The starting design was a nanobody of 121 residues, set against an Aspergillus protein containing a beta/gamma crystallin "Greek key" domain. Nothing was tested at the bench: all structures and binding effects here are model predictions.

Target sequence: MRSSSFLILATALLPSAFARILSEVGTLYSGPNANGYKQWAKIDGRCRRLNPRLAENVGSLYIGEGASCDLFEDTRCEKYVYEVKPTGEDNLFDSGVGYISNSVRCDYFKDVYRVQDF

Starting nanobody: QVQLVETGGGSVQAGDSLTLSCAASERISSNSIIGWYRQVPGKEREPVAALTLRKSKTNYADSVEGRFTISRDNAKNTMYLRMSSLKPEDTAVYYCAAVDISRLSGRFQYWGQGTQVTVSS

Predicted complex (target, then binder):
């Protein structure tokens, strides 16, 4: 029997795109369940003001493993409201969080290696 | 402990209007969000409309925008959902809900019992 099955498993060393398993952005949507208008938030620890279409109108938010996003009532990430953990929240309107959020800050957990750190 | 009671549900024809009322047992603080949700049996409850009292800001689900209006009469401690151009797809149990922004905890703090709206084609 040929060893082709082992070669397939050995090629599980992913292409460089798959070797970067950590997401580079959190993704916000104006509707629940990834519906409506989209805004990306880079995972870099910097405050991002929400677009007019998402300000006080965040229906859902998705963030990959190793990171989280904080939502804030003001536009400068000073009035903390809620932390969205992996893998995200399908409906931020059920808690009221999505109706009052105006800025977002996403960052990796302290013990997570990022591709750019290598 | 705020109790919320919905009234005004019923059976109507497509194209009709209905107004739902939500009476609160106590004054709802101006630091609150009030909202309407609906649920079709076997499906998840979905947001319909919300009013952030501090800013008087309204939000509507895409499926109802332009047809539904949320409002409040502070003197009567009552909020409303005026529904026009009703469609069979609007058939659901409608719930009112409220939360104080200082007490956000993952779900709304107060919910009503629901009122049935049925829209026939």
């Amino acid at each position: 029997m040929r060893s082709s099955s082992f070669l397939i498993l050995a090629t599980a060393l992913l292409p460089s795109a798959f070797a970067r398993i950590l997401s580079e952005v959190g993704t916000l949507y104006s509707g629940p369940n990834a519906n409506g208008y989209k805004q990306w938030a880079k995972i870099d620890g910097r405050c991002r003001r929400l677009n007019p279409r998402l300000a006080e109108n965040v229906g859902s938010l998705y963030i990959g493993e190793g990171a989280s996003c904080d939502l804030f009532e003001d536009t400068r990430c000073e009035k903390y409201v809620y932390e969205v953990k992996p893998t995200g929240e399908d409906n931020l309107f059920d808690s009221g969080v999505g109706y009052i959020s105006n800025s977002v800050r996403c960052d990796y957990f302290k013990d997570v290696y990022r591709v750019q750190d290598f | 402990q705020v109790q919320l009671v919905e009234t005004g549900g019923g059976s109507v024809q497509a194209g009709d209007s209905l107004t739902l009322s939500c009476a609160a047992s106590e004054r709802i603080s101006s630091n609150s969000i009030i909202g309407w949700y609906r649920q079709v049996p076997g499906k998840e409850r979905e947001p319909v409309a919300a009013l952030t009292l501090r800013k008087s800001k309204t939000n509507y689900a895409d499926s109802v925008e332009g047809r539904f209006t949320i409002s409040r009469d502070n003197a009567k401690n009552t909020m409303y959902l005026r529904m026009s151009s009703l469609k069979p797809e609007d058939t659901a149990v409608y719930y009112c809900a409220a939360v104080d922004i200082s007490r956000l905890s993952g779900r709304f703090q107060y919910w009503g019992q629901g009122t049935q709206v049925t829209v026939s084609s």

Numbering runs sequentially along each chain, without an antibody scheme, and residues belong to the nanobody unless marked as the target's.

The nanobody sat over a target loop, Phe93 to Gly96, and the helical stretch after it. Ile33 in CDR1, Ala50 in CDR2, and Ile101 and Leu104 in CDR3 covered a greasy patch formed by target Val97, Tyr99 and Ile100. Phe108 in CDR3 and the framework's Tyr37 and Pro47 held the loop, while polar CDR2 residues reached target Glu56, Asn57 and Glu73. Each round mutated the best design so far, the incumbent, and was compared with it.

Round 1 paired Ile33Pro in CDR1 with Leu104Tyr in CDR3, and predicted binding was greatly reduced. Both original side chains had rested on target Gly96 and Ile100, and the variant had no reliable docked position. Proline constrains the backbone and tyrosine adds bulk and a hydroxyl, so either could have spoiled the fit.

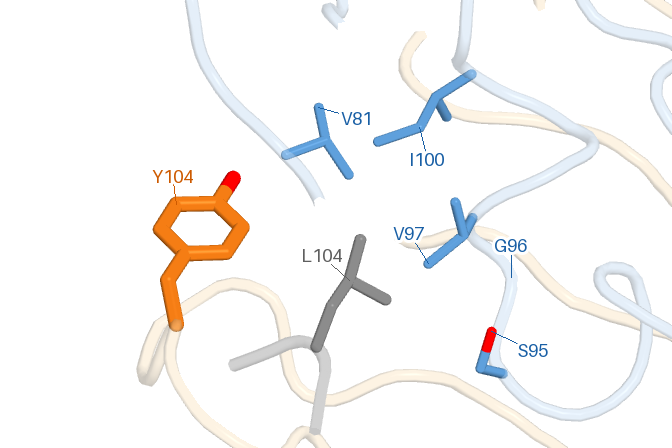
Leu104Tyr is overlaid on the earlier pose near target Gly96, Val97 and Ile100, with the old side chain gray, the new one orange and the target blue, as in all close-ups. Only one of the repeated predictions is pictured each time, with dashes for its possible hydrogen bonds; the text counts only contacts that most of the models share.

Round 2 combined Arg54Phe and Lys55Leu in CDR2 with Leu104Phe, and was predicted to weaken binding. Phe54 found target Ile100, but the salt bridges from positions 54 and 55 to target Glu73 and Glu56 vanished, although Lys57 picked up the latter. Phe104 left target Gly96 and Ile100, and Phe108 lost its backbone hydrogen bond to target Asp94. The new packing apparently did not cover those losses.

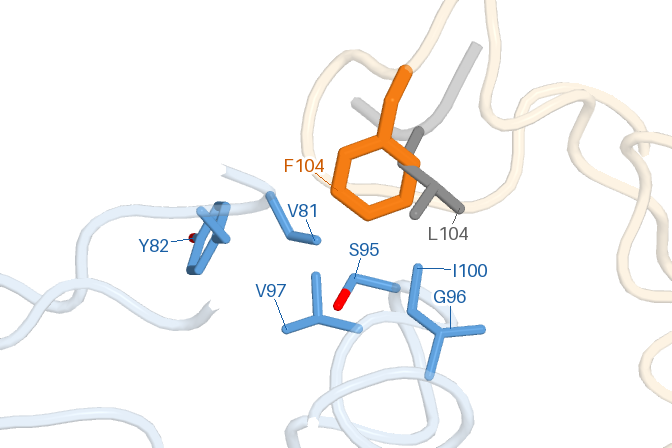
Leu104Phe is shown with target Ser95, Gly96, Val97 and Ile100.

Round 3 tried Ala50Leu alone, and computed binding went down sharply. The alanine's methyl group had sat against target Tyr99, whereas the leucine variant could not be placed with confidence. There was probably too little room for the longer side chain.

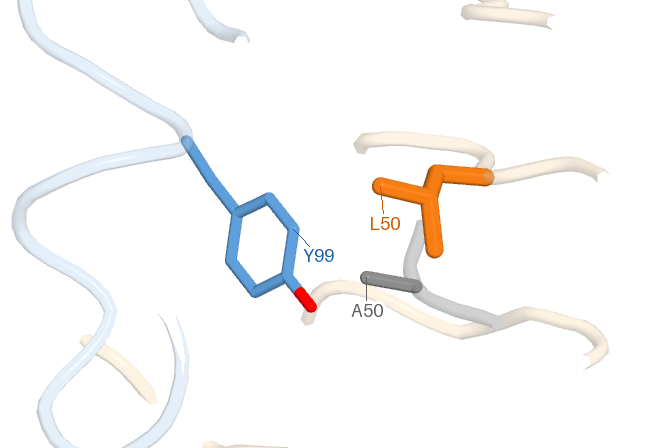
Ala50Leu is shown beside target Tyr99.

Round 4 brought Arg54Trp together with Val99Thr and Ile101Arg in CDR3. Predicted binding was improved, and this became the incumbent. Two positions traded jobs: Trp54 gave up the salt bridge to target Glu73 and packed on target Ile100, while Arg101 left that isoleucine and took over the bridge, despite the like charge of target Lys79 nearby. Thr99, like the valine, only grazed target Ser95. The exchange may have suited both partners better, though no mutation can be credited alone.

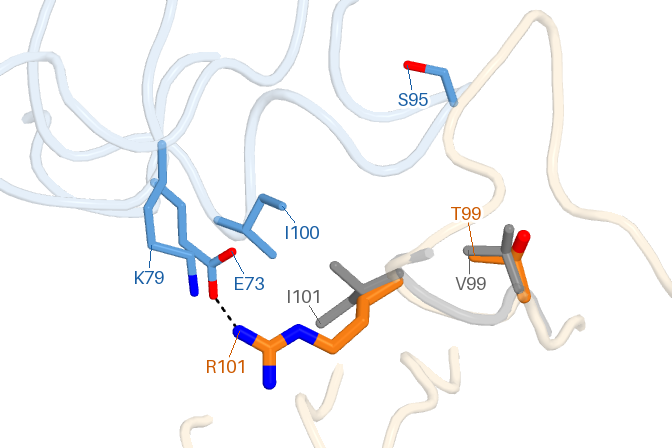
Ile101Arg and Val99Thr are shown with target Glu73, Lys79, Ser95 and Ile100.

In round 5, Thr52Val in CDR2 was expected to enhance affinity, and it was carried forward. Threonine had only brushed target Tyr99, but valine packed against target Ile100. Trp54 gained a hydrogen bond to target Glu73 and Lys57 a salt bridge to target Glu56, while some neighboring packing was lost. Replacing a hydroxyl with a methyl at nearly constant size plausibly suited this nonpolar spot.

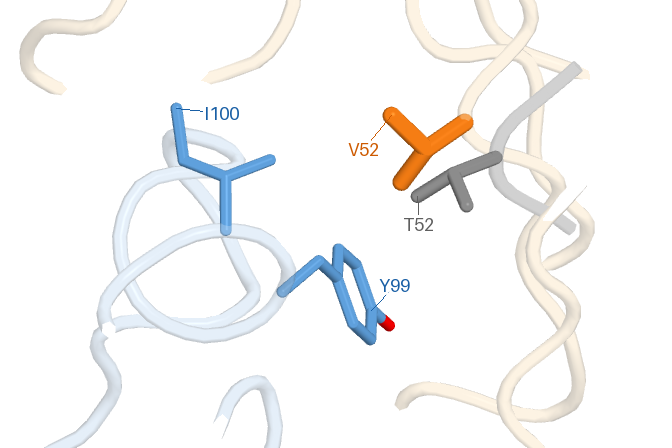
Thr52Val is shown with target Tyr99 and Ile100.

Round 6 made Val52Arg, and the predicted effect was strongly negative. The arginine looked busy, forming a salt bridge to target Glu56 and a hydrogen bond to the backbone of target Tyr99. However, it abandoned target Ile100, and Trp54 lost its hydrogen bond. New polar contacts may not repay the cost of fitting a long, charged side chain where a compact one had sat.

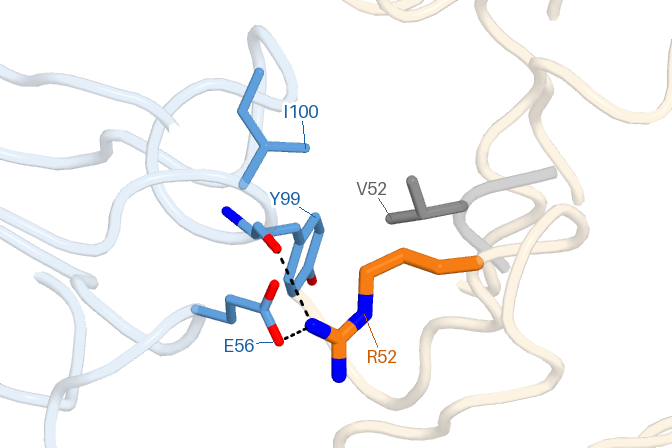
Val52Arg is shown with target Glu56, Tyr99 and Ile100.

With Lys55Asn and Arg101Trp in round 7, computed binding fell steeply. Lys55 had bridged target Glu56 and Glu73, and Arg101 had bridged the latter too. Asn55 made no lasting contact, while Trp101 settled on target Val81, Val97 and Ile100. The nanobody shifted, and Leu104 lost its hold on target Gly96 and Ile100. Removing positive charges facing those glutamates was a likely cost.

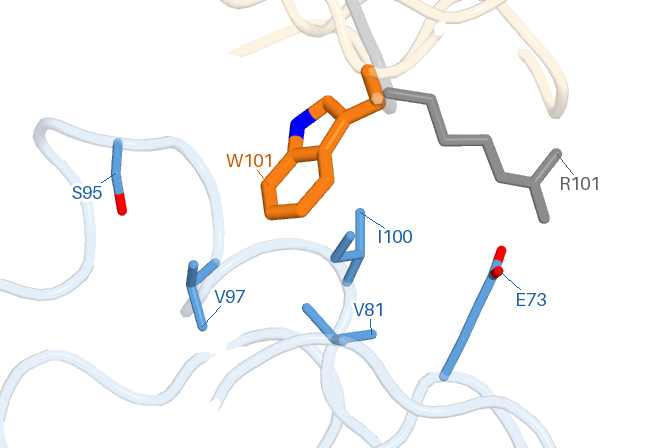
Arg101Trp is shown with target Glu73, Val81, Val97 and Ile100.

Round 8 joined Val52Tyr to the CDR3 mutations Arg107Tyr and Phe108Glu, a set predicted to weaken binding severely. No dependable complex emerged. Arg107 had been marginal, but Val52 had packed on target Ile100, and Phe108 had lain along target Asp94 to Gly96. Glutamate would replace that ring with a negative charge beside an aspartate, and tyrosine might crowd position 52.

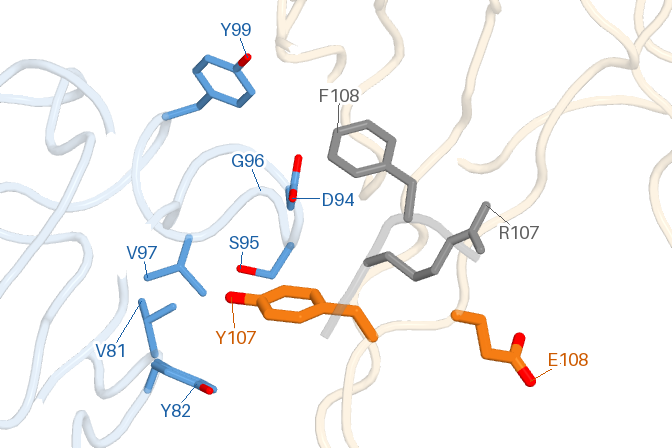
Phe108Glu and Arg107Tyr are overlaid on the earlier pose near target Asp94, Ser95, Gly96 and Tyr99.

Ala50Ile, Asn59Arg and Phe108Tyr made up round 9 and were expected to reduce affinity greatly. Ile50 still touched target Tyr99. In CDR2, Arg59 kept the hydrogen bond to the backbone of target Glu56 but lost the one to target Asn57. Tyr108 stayed on the target loop without the backbone bond to its Asp94, and Pro47 and Leu104 lost packing. Together, the larger side chains may have pried the surfaces apart.

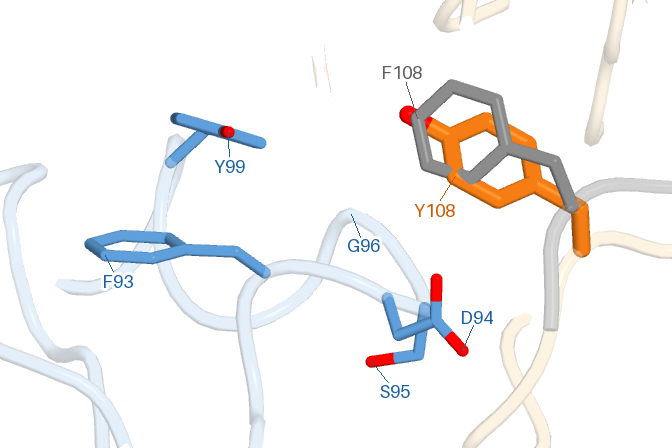
Phe108Tyr is shown along target Phe93 to Gly96 and Tyr99.

Round 10 introduced Ser30Asp in CDR1 and Ser105Arg in CDR3. The predicted effect was positive, and both entered the incumbent. Position 30 had no steady contact before or after, and position 105 still only skimmed target Tyr82 and Ser95. The contacts do not explain the gain.

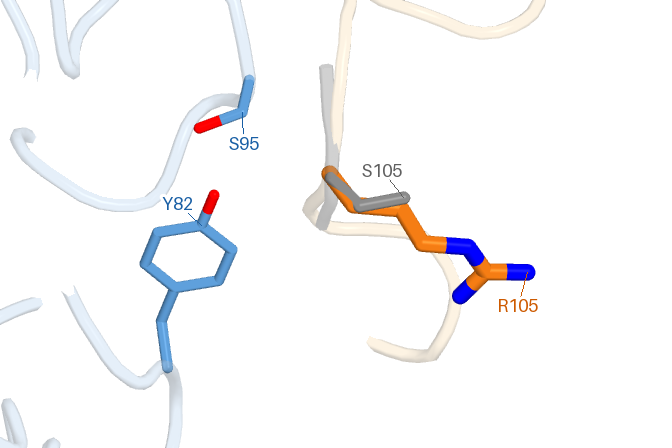
Ser105Arg is shown with target Tyr82 and Ser95.

Round 11 tested Ile33Val, Val52Lys and Phe108Leu, and computed binding dropped a long way. The original residues had packed on target Gly96, Ile100 and the Asp94 loop, respectively, and the variant found no convincing pose. Trimming side chains on the loop could have loosened it, and lysine at 52 repeated the long positive side chain of round 6.

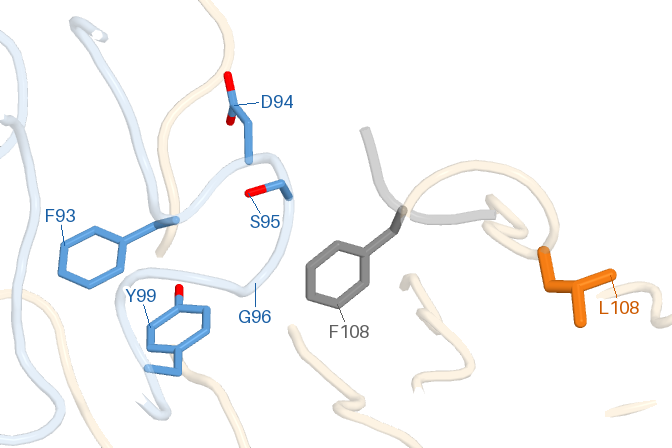
Phe108Leu is overlaid on the earlier pose near target Asp94, Ser95 and Gly96.

Round 12 made Arg103Asn in CDR3, which left predicted binding essentially unchanged, so the incumbent stayed. Both side chains made only glancing contact with target Ser95, suggesting that the charge here contributed little.

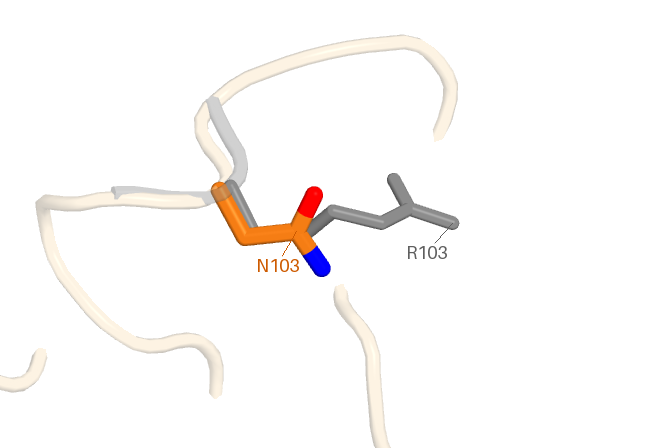
Arg103Asn is shown with no target residue near enough to draw.

In round 13, Lys57Tyr, Arg105Ser and Arg107Ile were predicted to weaken binding substantially. Tyr57 replaced a salt bridge to target Glu56 with packing and a hydrogen bond to its backbone, and Lys55 lost its bridge to target Glu73. Positions 105 and 107 remained peripheral. Stripping positive charge from around an acidic site may have hurt, and the set also undid part of round 10.

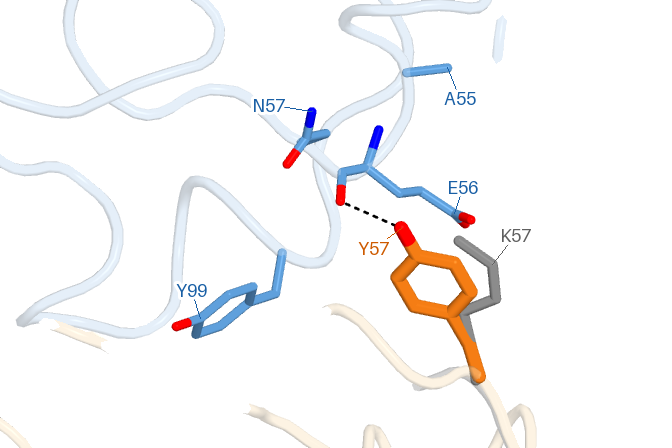
Lys57Tyr is shown with target Glu56, Asn57 and Tyr99.

For Ile33Thr, Arg103Val and Gly106Asp in round 14, the predicted effect was heavily negative. The complex could not be modelled reliably. Ile33 had touched target Gly96, Arg103 had hardly engaged, and Gly106 in CDR3 had made a backbone hydrogen bond with target Ser95. Threonine is more polar than isoleucine, and aspartate may not allow the backbone shape that glycine took.

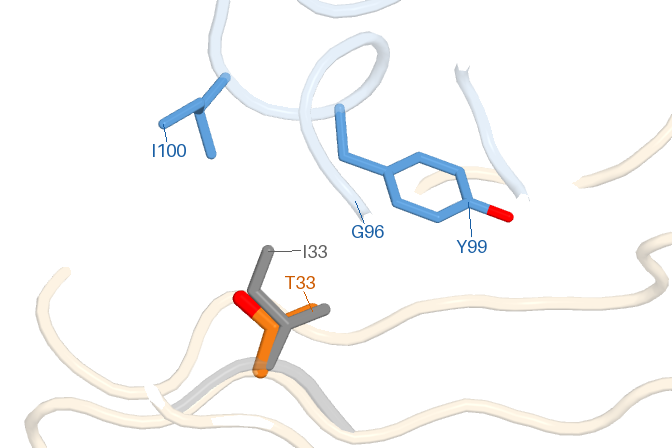
Ile33Thr is overlaid on the earlier pose near target Gly96, Tyr99 and Ile100.

Round 15 combined Trp54Val, Asn59Asp and Arg101Ser, and predicted binding was reduced by a wide margin. No trustworthy pose remained. Trp54 and Arg101 had both held target Glu73, which their short replacements could hardly do. Asn59 had hydrogen-bonded to target Glu56 and Asn57, and aspartate would bring a like charge close to that glutamate.

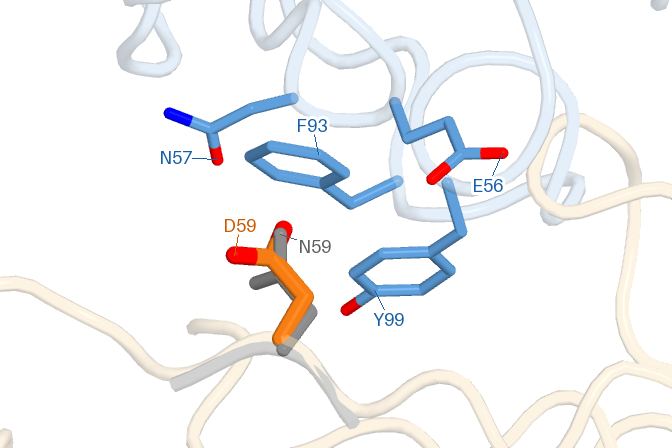
Asn59Asp is overlaid on the earlier pose near target Glu56, Asn57 and Tyr99.

Trp54Val, Lys55Ile and Arg101His, in round 16, were expected to reduce affinity drastically. The variant's placement was uncertain. All three original residues had bonded to target Glu73, and Lys55 to target Glu56 as well. Valine and isoleucine offer no such bonds, and histidine is shorter than arginine and mostly neutral, so target Glu73 was probably left poorly matched.

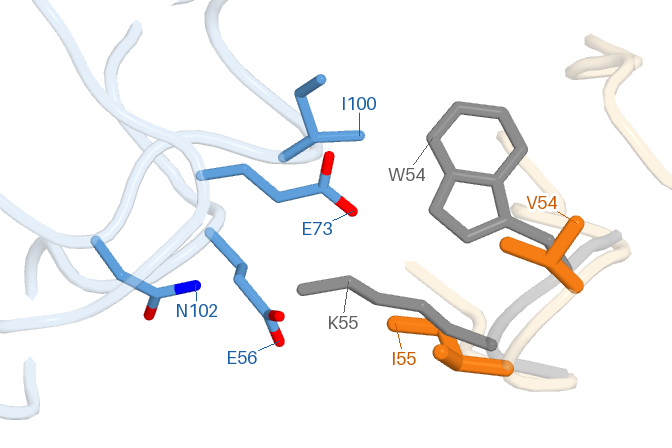
Trp54Val and Lys55Ile are overlaid on the earlier pose near target Glu56, Glu73 and Ile100.

Round 17 tried Ala50Val, Lys57Asn and Arg107Lys, and computed binding went far down. Val50 stayed on target Tyr99, Asn57 turned the salt bridge with target Glu56 into a hydrogen bond, and Lys107 gained a bridge to target Asp94. Meanwhile Pro47 came away from target Pro32 and Phe93. Pro47 had also slipped in round 9, hinting that bulk at position 50 lifts the framework off the target.

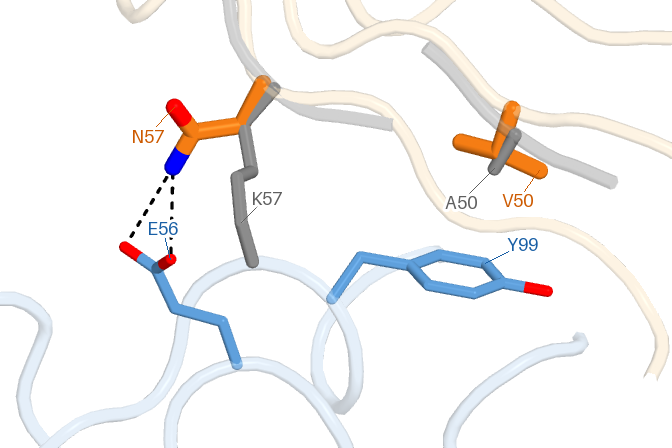
Ala50Val and Lys57Asn are shown with target Glu56 and Tyr99.

Round 18 paired Ala50Glu with Leu104Phe, and predicted binding was sharply reduced. No clear docking was found. Glutamate would put size and charge where a methyl had met target Tyr99, and phenylalanine might not fit leucine's place on target Gly96 and Ile100.

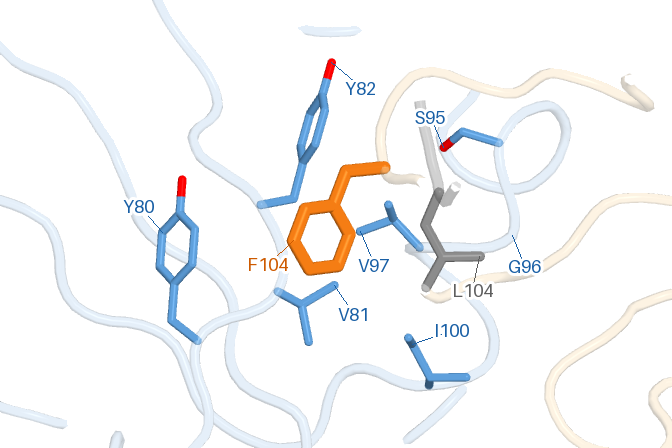
Leu104Phe is shown with target Val81, Gly96, Val97 and Ile100.

The best design overall was the one from round 10, carrying Ser30Asp, Thr52Val, Arg54Trp, Val99Thr, Ile101Arg and Ser105Arg. Its interface was modelled with confidence, and its predicted binding was greatly improved over the start.

Final nanobody: QVQLVETGGGSVQAGDSLTLSCAASERISDNSIIGWYRQVPGKEREPVAALVLWKSKTNYADSVEGRFTISRDNAKNTMYLRMSSLKPEDTAVYYCAATDRSRLRGRFQYWGQGTQVTVSS

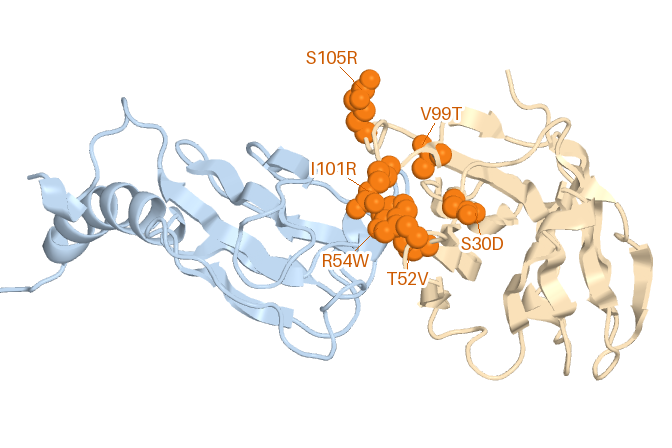
The whole final complex is shown with the target pale blue, the nanobody pale orange and side chains that differ from the start as orange spheres.

Against this target, the predictions favor closely fitted nonpolar side chains on the helical patch. That means a tiny Ala50 against target Tyr99, a compact Val52 and a broad Trp54 on target Ile100, and the aliphatic Ile33 and Leu104 over target Gly96. Along the target's Phe93 to Gly96 loop, they favor keeping the hydrogen bonds from Tyr37, Gly106 and Phe108, with packing from Pro47 and the Phe108 ring. The acidic edge appears to want positive charges and hydrogen-bond donors: Lys55, Lys57 and Asn59 toward target Glu56, and Trp54, Lys55 and Arg101 toward target Glu73.

The clearest things to avoid are extra bulk at position 50 and a long, charged side chain at 52, each supported by a single mutation. Aromatics at 104, replacements at 33 or 108, and loss of the basic residues facing the glutamates also fared poorly in the predictions, though only in combinations. An added salt bridge or hydrogen bond did not make a design better when the existing fit was disturbed.